# Side-chain substitutions in a nanobody against a DUF433 protein

## The starting design

The starting design is a 120-residue nanobody modelled against a DUF433 domain-containing protein from Bacteroidota. All structures and binding effects here are computed, and none is measured.

Target sequence: MEAIFENKLTVGDGIYTVPDMAKILRLPYSKVNRWLNKYWDDRLGKEFQGQYSWRVESTRAVGFHTLVEFYVMVQFAEAGVKPNAVLRAHIELGKNFNTIYPFAKREIIENIKTDGKKIFFEYDGQSITLDGSKQLNLDFIKLFFKKLEFDDELLASKLWPVGKEKPIVCDPHHKFGQPTIVGTNIQTEVLYRLFKSNEPVDFIAGLYDLTEEEVQEAINFHNPIAA

Starting nanobody: QVQLQESGGGLVQAGGSLRLSCAASGSINFVLGTDWDRQAPGKQRELVATINFAGITKYADSVKGRFTISRDNAKNTVYLQMNSLKPEDTAVYYCNAKILGEDYDSRAYWGQGTQVTVSS

Predicted complex (target, then binder):
């Protein structure tokens, strides 16, 4: 028996319902729900004897590191990597690094490559294919590092859903990890709902002591066409 | 419609106590988490205390040991018990919550704030 882990929801872990994940990751609700149930809770949960989500009435919630791992899995899917290959890599890396969140660890993410079919992990100066063969690296993943920050413990600590150059951040220590204007406790959803209620951008900005540009970026995040 | 209403603010002497309440009403399925923030004149809003749906809490260092956040799920109400109050605790206190509605979507909600004034 591997060491028993306890995946308890704590303050600072964020609270992301399936609709939250869908909005943040720009994915259909049904896809998020299916992937969470089938791949994380069923497949990975059984492998690590734990749970990645919690039922909250008729929906499910996850913590920040599961959200980050969904983000990483989306990057692999966009590169053409099949879910089974990603899950095998997750399981192998999780066992080797003794973690249920390998895709949230900087050391692991920095060394993962793909050619669209296979996932490669660099170890001790060599590339190892996570399907049991060795191959040379292809450097595709570094673009998503533009959206992830890591703490001193080398775990993902913030997600910037529209890039670090925009003032919108998901920090699990603020507002349960919901998107906020960086450096504040002001949720982008709050700004957007005021805008949708026909309040002018300059009024909203004054109300929250924000710039009009910050308010406009919150609006753009929730309605990309407006950008 | 979901609304949050703060209550329990007021004027109190240093060393005194107040209990703030944040009551959620309307089409509520479940309260996922609640924060108490405060904003003193000329200062930025800061987190004071937070509680999630599992009952786990966290406090700002400036209030640890003096303030306690708690909840009553049957009443959809979260409390902030403030003991040993100091003049620097003077601020408008805001309740903010993430609430799963009866439509099964979760959204942020906020109150209008309640004034706490601690006289020396």
């Amino acid at each position: 028996m591997e060491a028993i882990f306890e995946n308890k929801l704590t303050v600072g872990d964020g609270i992301y319902t399936v609709p939250d994940m869908a909005k943040i990751l720009r994915l259909p609700y049904s896809k998020v729900n299916r992937w969470l149930n089938k791949y994380w809770d069923d497949r990975l949960g059984k492998e690590f004897q734990g749970q990645y989500s919690w039922r909250v009435e008729s929906t499910r919630a996850v913590g920040f590191h599961t959200l980050v791992e969904f983000y990483v899995m989306v990057q692999f899917a966009e590169a053409g990597v099949k879910p089974n290959a990603v899950l095998r890599a997750h399981i192998e890396l999780g066992k080797n690094f003794n973690t249920i969140y390998p895709f949230a660890k900087r050391e692991i993410i920095e060394n993962i490559k793909t050619d669209g079919k296979k996932i490669f992990f660099e170890y001790d100066g060599q590339s190892i294919t996570l399907d049991g063969s060795k191959q040379l690296n292809l450097d595709f993943i570094k673009l998503f590092f533009k959206k992830l920050e890591f703490d001193d413990e080398l775990l993902a600590s913030k997600l910037w859903p529209v890039g670090k150059e925009k003032p919108i951040v998901c920090d699990p220590h603020h507002k349960f990890g919901q998107p906020t204007i960086v450096g504040t406790n002001i949720q982008t959803e709050v700004l957007y709902r005021l805008f949708k209620s026909n309040e002018p951008v300059d009024f909203i900005a004054g109300l929250y002591d924000l710039t009009e540009e910050e308010v406009q970026e919150a609006i753009n995040f929730h309605n990309p066409i407006a950008a | 419609q979901v609304q949050l209403q703060e209550s329990g603010g007021g004027l109190v002497q240093a060393g005194g106590s107040l209990r703030l309440s944040c009551a959620a009403s309307g089409s509520i399925n479940f309260v996922l988490g609640t924060d108490w923030d405060r904003q003193a004149p000329g200062k930025q809003r800061e987190l004071v205390a937070t509680i999630n749906f599992a009952g786990i809490t966290k406090y700002a260092d400036s209030v640890k040991g003096r303030f306690t956040i708690s909840r009553d799920n049957a009443k959809n109400t979260v409390y902030l018990q403030m003991n040993s109050l100091k003049p620097e605790d003077t601020a408008v206190y805001y309740c903010n919550a993430k609430i799963l509605g009866e439509d099964y979507d979760s959204r942020a909600y906020w109150g209008q704030g309640t004034q706490v004034t601690v006289s020396s």

Residues are numbered sequentially along each chain, without an antibody numbering scheme.

In CDR1, the nanobody's Phe30 and Leu32 rest against the target's Val56, and Leu32 also reaches target Ile15. CDR2 covers target Leu9 to Val11. The nanobody's Asp35 and Asp37 form salt bridges with target Lys175, while Lys98 in CDR3 forms one with target Asp20. The end of CDR3 and the framework residue Trp110 lie along the target helix bearing Glu189, Val190 and Arg193.

Each design makes one nanobody substitution in the best design so far and is compared with it.

## Leu32 to Glu

With Leu32 changed to Glu, predicted affinity decreases sharply. Leucine lies against the target's Ile15 and Val56, whereas the glutamate variant cannot be placed reliably. A carboxylate pays heavily for leaving water, and these hydrocarbon side chains probably offer nothing in return.

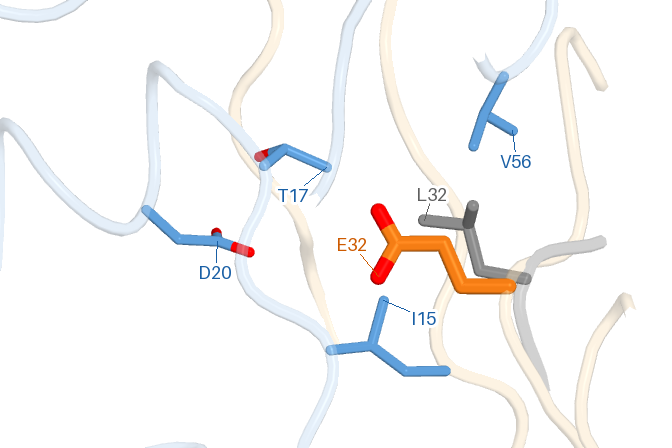
Leu32 to Glu, laid onto the earlier pose near target Ile15, Thr17, Asp20 and Val56, with the old side chain gray, the new one orange and target residues blue. Dashes in these pictures mark polar contacts in a single prediction; the text follows the consensus of the predictions, so the two can differ.

## Ser106 to Arg

Ser106 to Arg is strongly disfavored by the calculation. The serine in CDR3 hydrogen-bonds to target Thr17 and Asp20, and no dependable complex emerges with arginine. Although a positive charge might seem to suit Asp20, the long side chain may not fit where a small hydroxyl does.

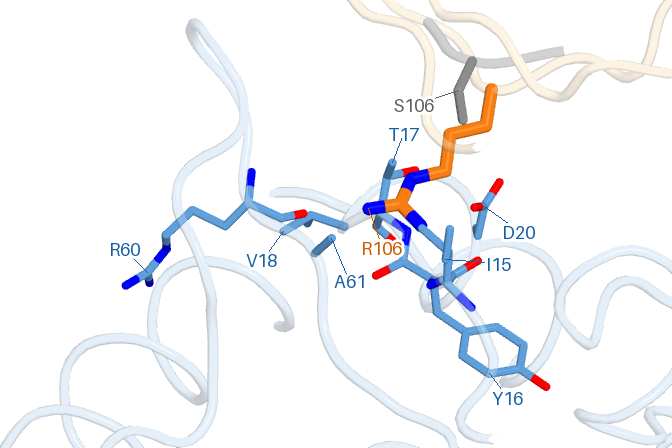
Ser106 to Arg, overlaid on the earlier pose near target Ile15, Thr17 and Asp20.

## Gly33 to Ile

Replacing Gly33 with Ile makes the modelled interaction much weaker. Glycine only grazes target Phe176, and the variant's placement is uncertain. A branched side chain could crowd this spot or restrict a CDR1 backbone shape that glycine allows.

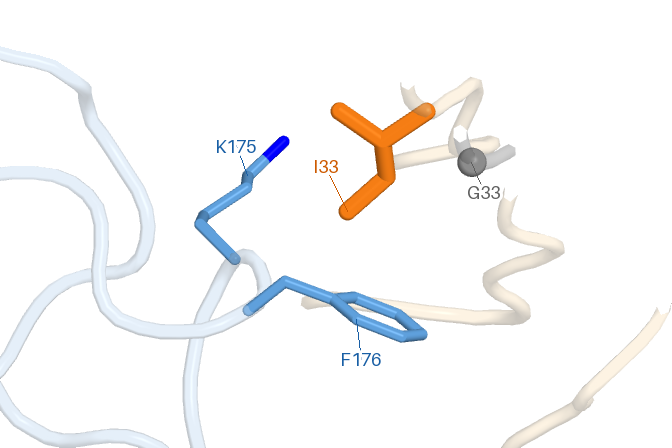
Gly33 to Ile beside target Lys175 and Phe176.

## Leu32 to Gly

The design carrying Leu32 to Gly is predicted to bind far more weakly, with no reliable binding geometry. Glycine has no side chain to cover target Ile15 and Val56. Since it adds no charge, the result suggests that leucine's nonpolar bulk is itself valuable.

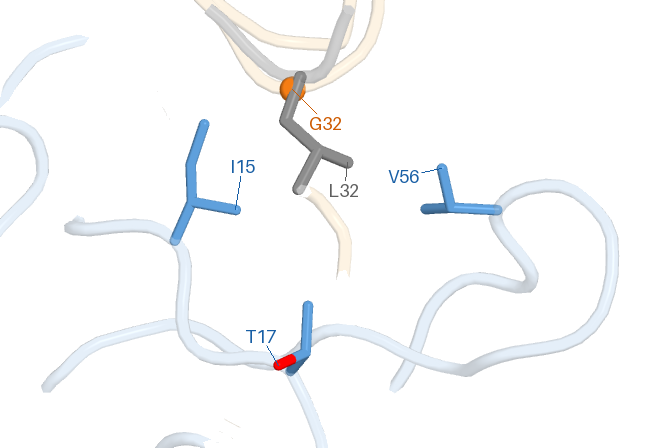
Leu32 to Gly, superimposed on the earlier pose with target Ile15, Thr17 and Val56.

## Leu32 to Gln

Leu32 to Gln brings a large decrease in predicted affinity and leaves the complex poorly defined. Glutamine is neutral and close to leucine in size, but its amide needs hydrogen-bond partners that the side chains of target Ile15 and Val56 cannot supply. Filling the space appears insufficient.

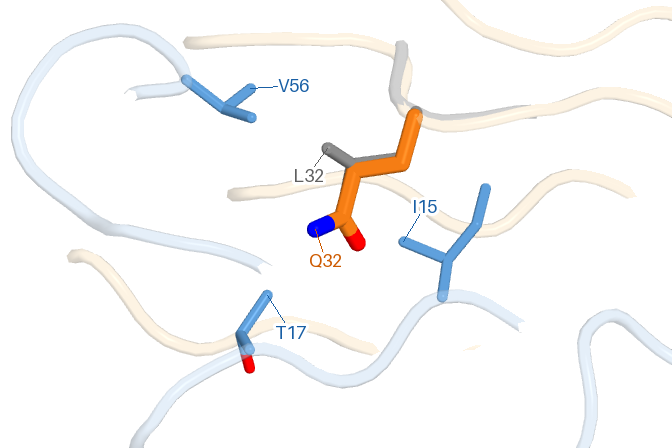
Leu32 to Gln in the earlier pose, near target Ile15, Thr17 and Val56.

## Ser106 to Lys

When Ser106 becomes Lys, the modelled interaction gets much weaker. No trustworthy arrangement replaces the one in which serine bonds to target Thr17 and Asp20. Lysine is slimmer than arginine, so the likely difficulty is the length or charge they share.

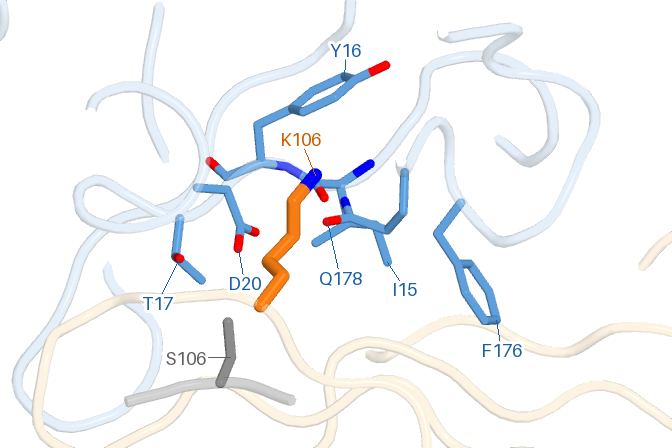
Ser106 to Lys, laid onto the earlier pose near target Thr17, Asp20, Phe176 and Gln178.

## Tyr109 to Trp

Tyr109 to Trp is favored by the calculation. Tyrosine makes only marginal contact with target Arg193, while tryptophan settles against it. The broader ring plausibly makes a better partner for arginine's long chain and flat, charged end. Elsewhere, nanobody Asp37 gains a hydrogen bond to target Asn185. Trp109 is carried forward.

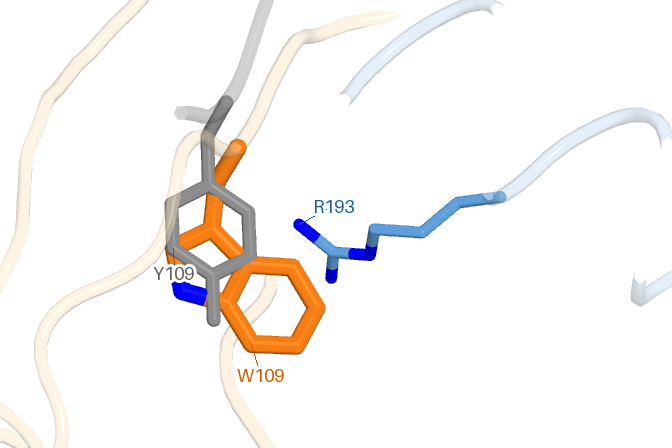
Tyr109 to Trp beside target Arg193.

## Thr50 to Asp

Changing Thr50 to Asp increases predicted affinity. This CDR2 position trades contact with target Val11 for contact with target Phe176. Meanwhile, the nanobody's Asn29 loses a hydrogen bond to target Ser58, its Asp35 leaves target Phe176, and its Phe53 leaves target Ile15.

These contacts do not readily explain the gain. Added negative charge may suit the region around target Lys175, although Asp50 forms no salt bridge. Asp50 joins Trp109 in the best design so far.

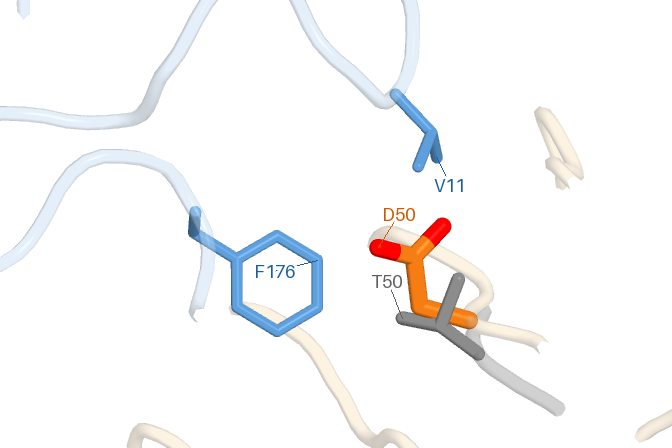
Thr50 to Asp with target Val11 and Phe176.

## Tyr104 to Arg

With Tyr104 changed to Arg, the nanobody is predicted to bind more tightly. Both side chains lie against target Ser58, so the local contact explains little. The benefit may be indirect: nanobody Lys58 gains a hydrogen bond to the backbone of target His173, and nanobody Lys98 recovers one to target Gln178. Arg104 is kept alongside Asp50 and Trp109.

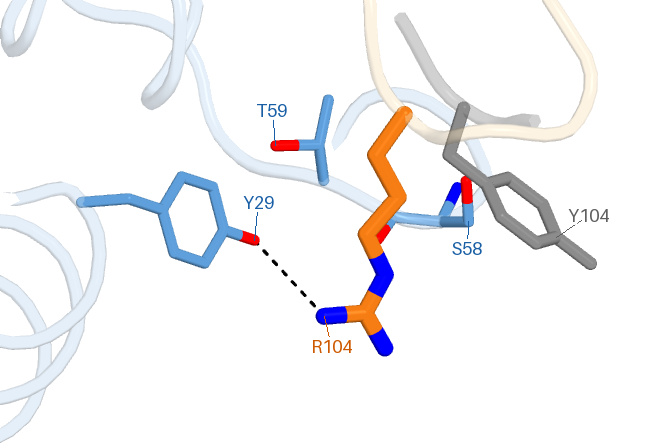
Tyr104 to Arg near target Tyr29, Ser58 and Thr59.

## Thr34 to Ile

The calculation strongly disfavors Thr34 to Ile. Threonine just brushes target Phe176, and the isoleucine variant finds no convincing placement. So slight a contact hardly accounts for the loss; threonine may instead help shape CDR1.

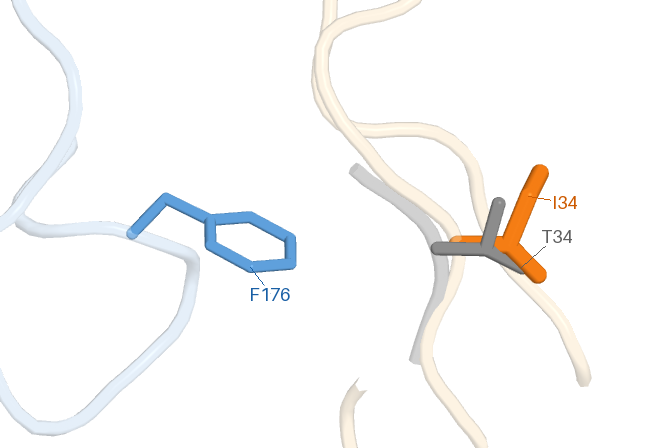
Thr34 to Ile, overlaid on the earlier pose beside target Phe176.

## Gly33 to Ser

Predicted affinity decreases steeply with Gly33 to Ser. Serine makes fuller contact with target Phe176 than glycine does, nanobody Asn52 also reaches that ring, and nanobody Arg104 meets target Tyr29. However, the nanobody's Leu32 and Lys98 both lose contact with target Ile15. Taken with the isoleucine result, this suggests that even a small side chain here disturbs the loop's fit.

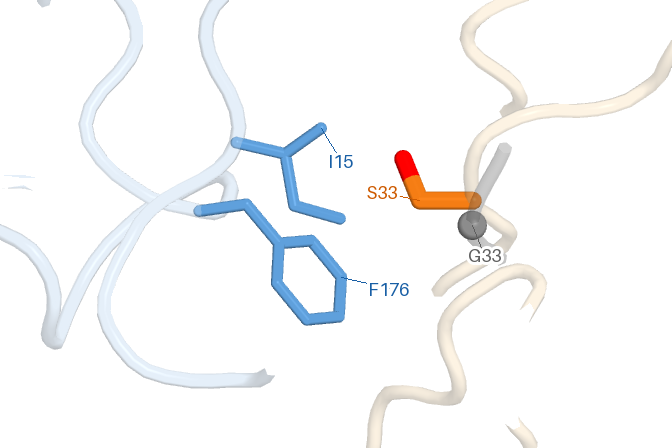
Gly33 to Ser with target Ile15 and Phe176.

## Leu100 to Pro

Leu100 to Pro greatly weakens the modelled interaction. Leucine rests on target Glu57 and Thr59, while the proline variant has no well-defined position on the target. Proline has less reach and constrains the backbone, either of which could unsettle CDR3.

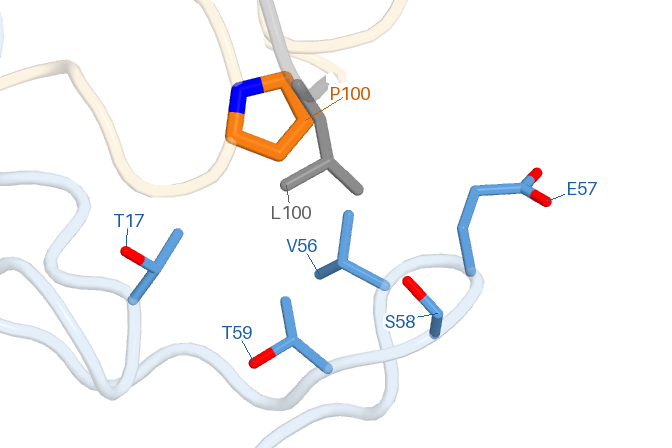
Leu100 to Pro in the earlier pose, near target Val56, Glu57, Ser58 and Thr59.

## Asp35 to Leu

For Asp35 to Leu, the calculation predicts far weaker binding. Aspartate lies against target Lys175 and forms a salt bridge with it. Leucine cannot pair with that charge, which probably explains why no reliable complex is found.

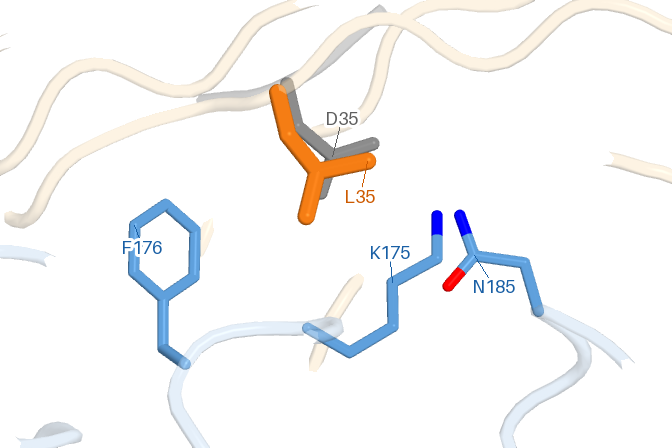
Asp35 to Leu, laid onto the earlier pose near target Lys175, Phe176 and Asn185.

## Asp35 to Asn

Asp35 to Asn also decreases predicted affinity greatly. Asparagine keeps aspartate's shape and still touches target Lys175, but the salt bridge disappears.

The nanobody's Phe53, Lys98 and Ser106 gain contacts with target Ile15, Phe176 and Thr17, respectively. Its Arg45 and Asp50 lose target Ile186 and Phe176, and its Lys58 loses the bond to target His173. Despite this rearrangement, the simplest reading of both variants is that position 35 needs negative charge.

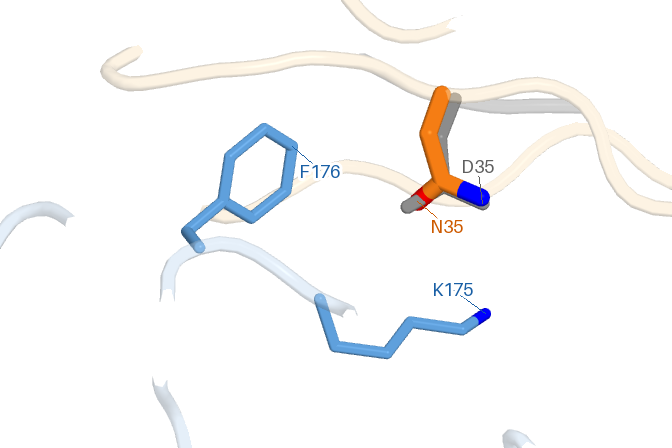
Asp35 to Asn beside target Lys175 and Phe176.

## Leu32 to Arg

Leu32 to Arg is heavily disfavored by the calculation, and its placement is unresolved. Arginine brings a charged group to where leucine meets target Ile15 and Val56. Acidic, basic and neutral polar replacements all fare badly, as does glycine, pointing to a need for hydrophobic contact.

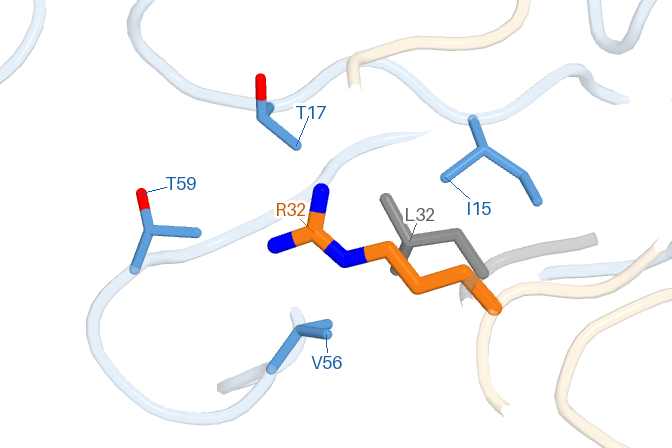
Arg replacing Leu32, superimposed on the earlier pose with target Ile15, Thr17, Val56 and Thr59.

## Asn96 to Ala

The modelled interaction gets far weaker with Asn96 to Ala. Asparagine has only glancing contact with target Lys175, yet the alanine variant cannot be positioned with confidence. The contacts leave this unexplained, though the amide might support the base of CDR3.

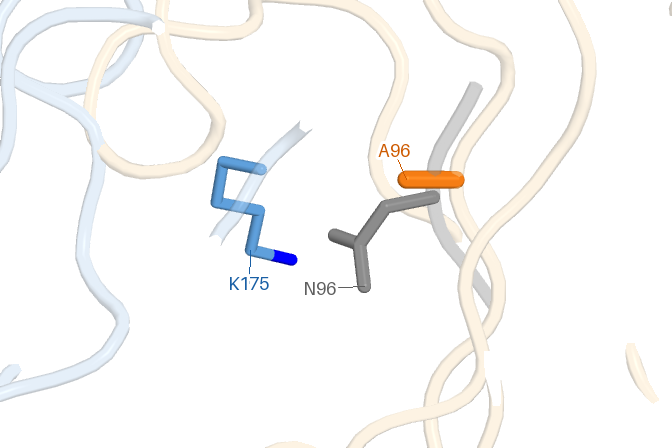
Asn96 to Ala, overlaid on the earlier pose beside target Lys175.

## Ser106 to Arg, with Asp50, Arg104 and Trp109 present

In this background, Ser106 to Arg again causes a large decrease in predicted affinity. Serine now only skims target Thr17 and Asp20, and the arginine sits close to the like charge of target Arg193. Nanobody Arg45 loses target Ile186 and Tyr208, and nanobody Arg104 loses target Ser58. Repulsion and poor fit may both contribute, consistent with the earlier arginine and lysine results.

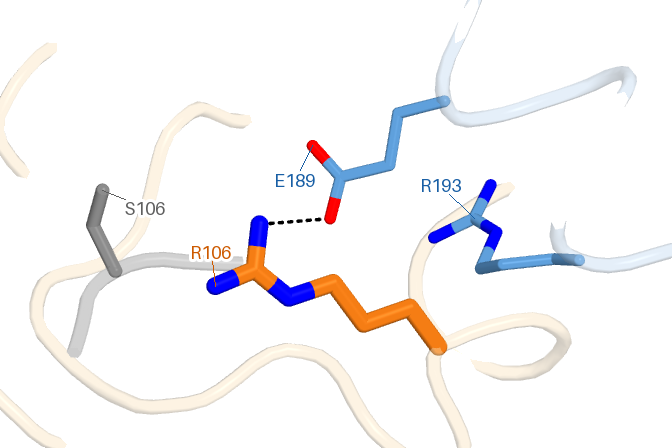
Ser106 to Arg near target Glu189 and Arg193, with the old nanobody laid onto the new pose.

## The final design and what the target wants

The best design overall combines Thr50 to Asp, Tyr104 to Arg and Tyr109 to Trp. It is predicted to bind much more tightly than the start, and its interface is modelled with confidence.

Final nanobody: QVQLQESGGGLVQAGGSLRLSCAASGSINFVLGTDWDRQAPGKQRELVADINFAGITKYADSVKGRFTISRDNAKNTVYLQMNSLKPEDTAVYYCNAKILGEDRDSRAWWGQGTQVTVSS

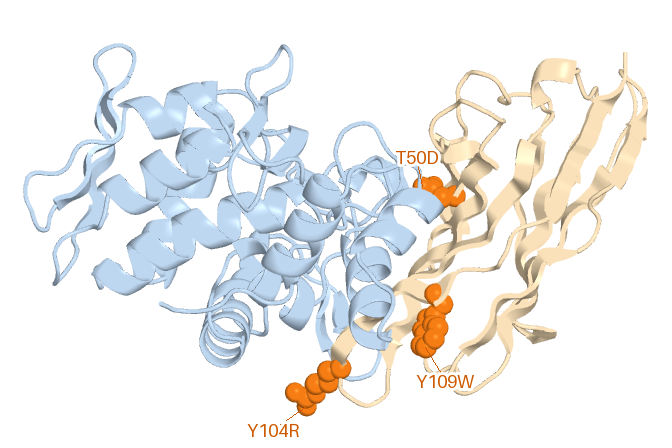
The final complex, with the target pale blue, the nanobody pale orange and the side chains that differ from the start as orange spheres.

The predictions favor a hydrophobic side chain at nanobody position 32, with leucine covering target Ile15 and Val56, and negative charge at position 35 facing target Lys175. They also favor Leu100 over proline against target Glu57 and Thr59, Asp50 near target Phe176, Arg104 by target Ser58, and the broad ring of Trp109 near target Arg193, although that last contact does not stand out in the final model.

Other nanobody residues support the modelled interface without having been varied. Asp37 pairs with target Lys175 and Lys98 with target Asp20, the Ala108 backbone bonds to target Glu189 and Arg193, and Trp110 covers target Val190, Arg193 and Leu194.

The calculation argues against polar side chains or glycine at nanobody position 32, neutralizing Asp35, and long, positive side chains at position 106. It also favors retaining Gly33, Thr34 and Asn96, since a residue that scarcely meets this target can still be costly to replace.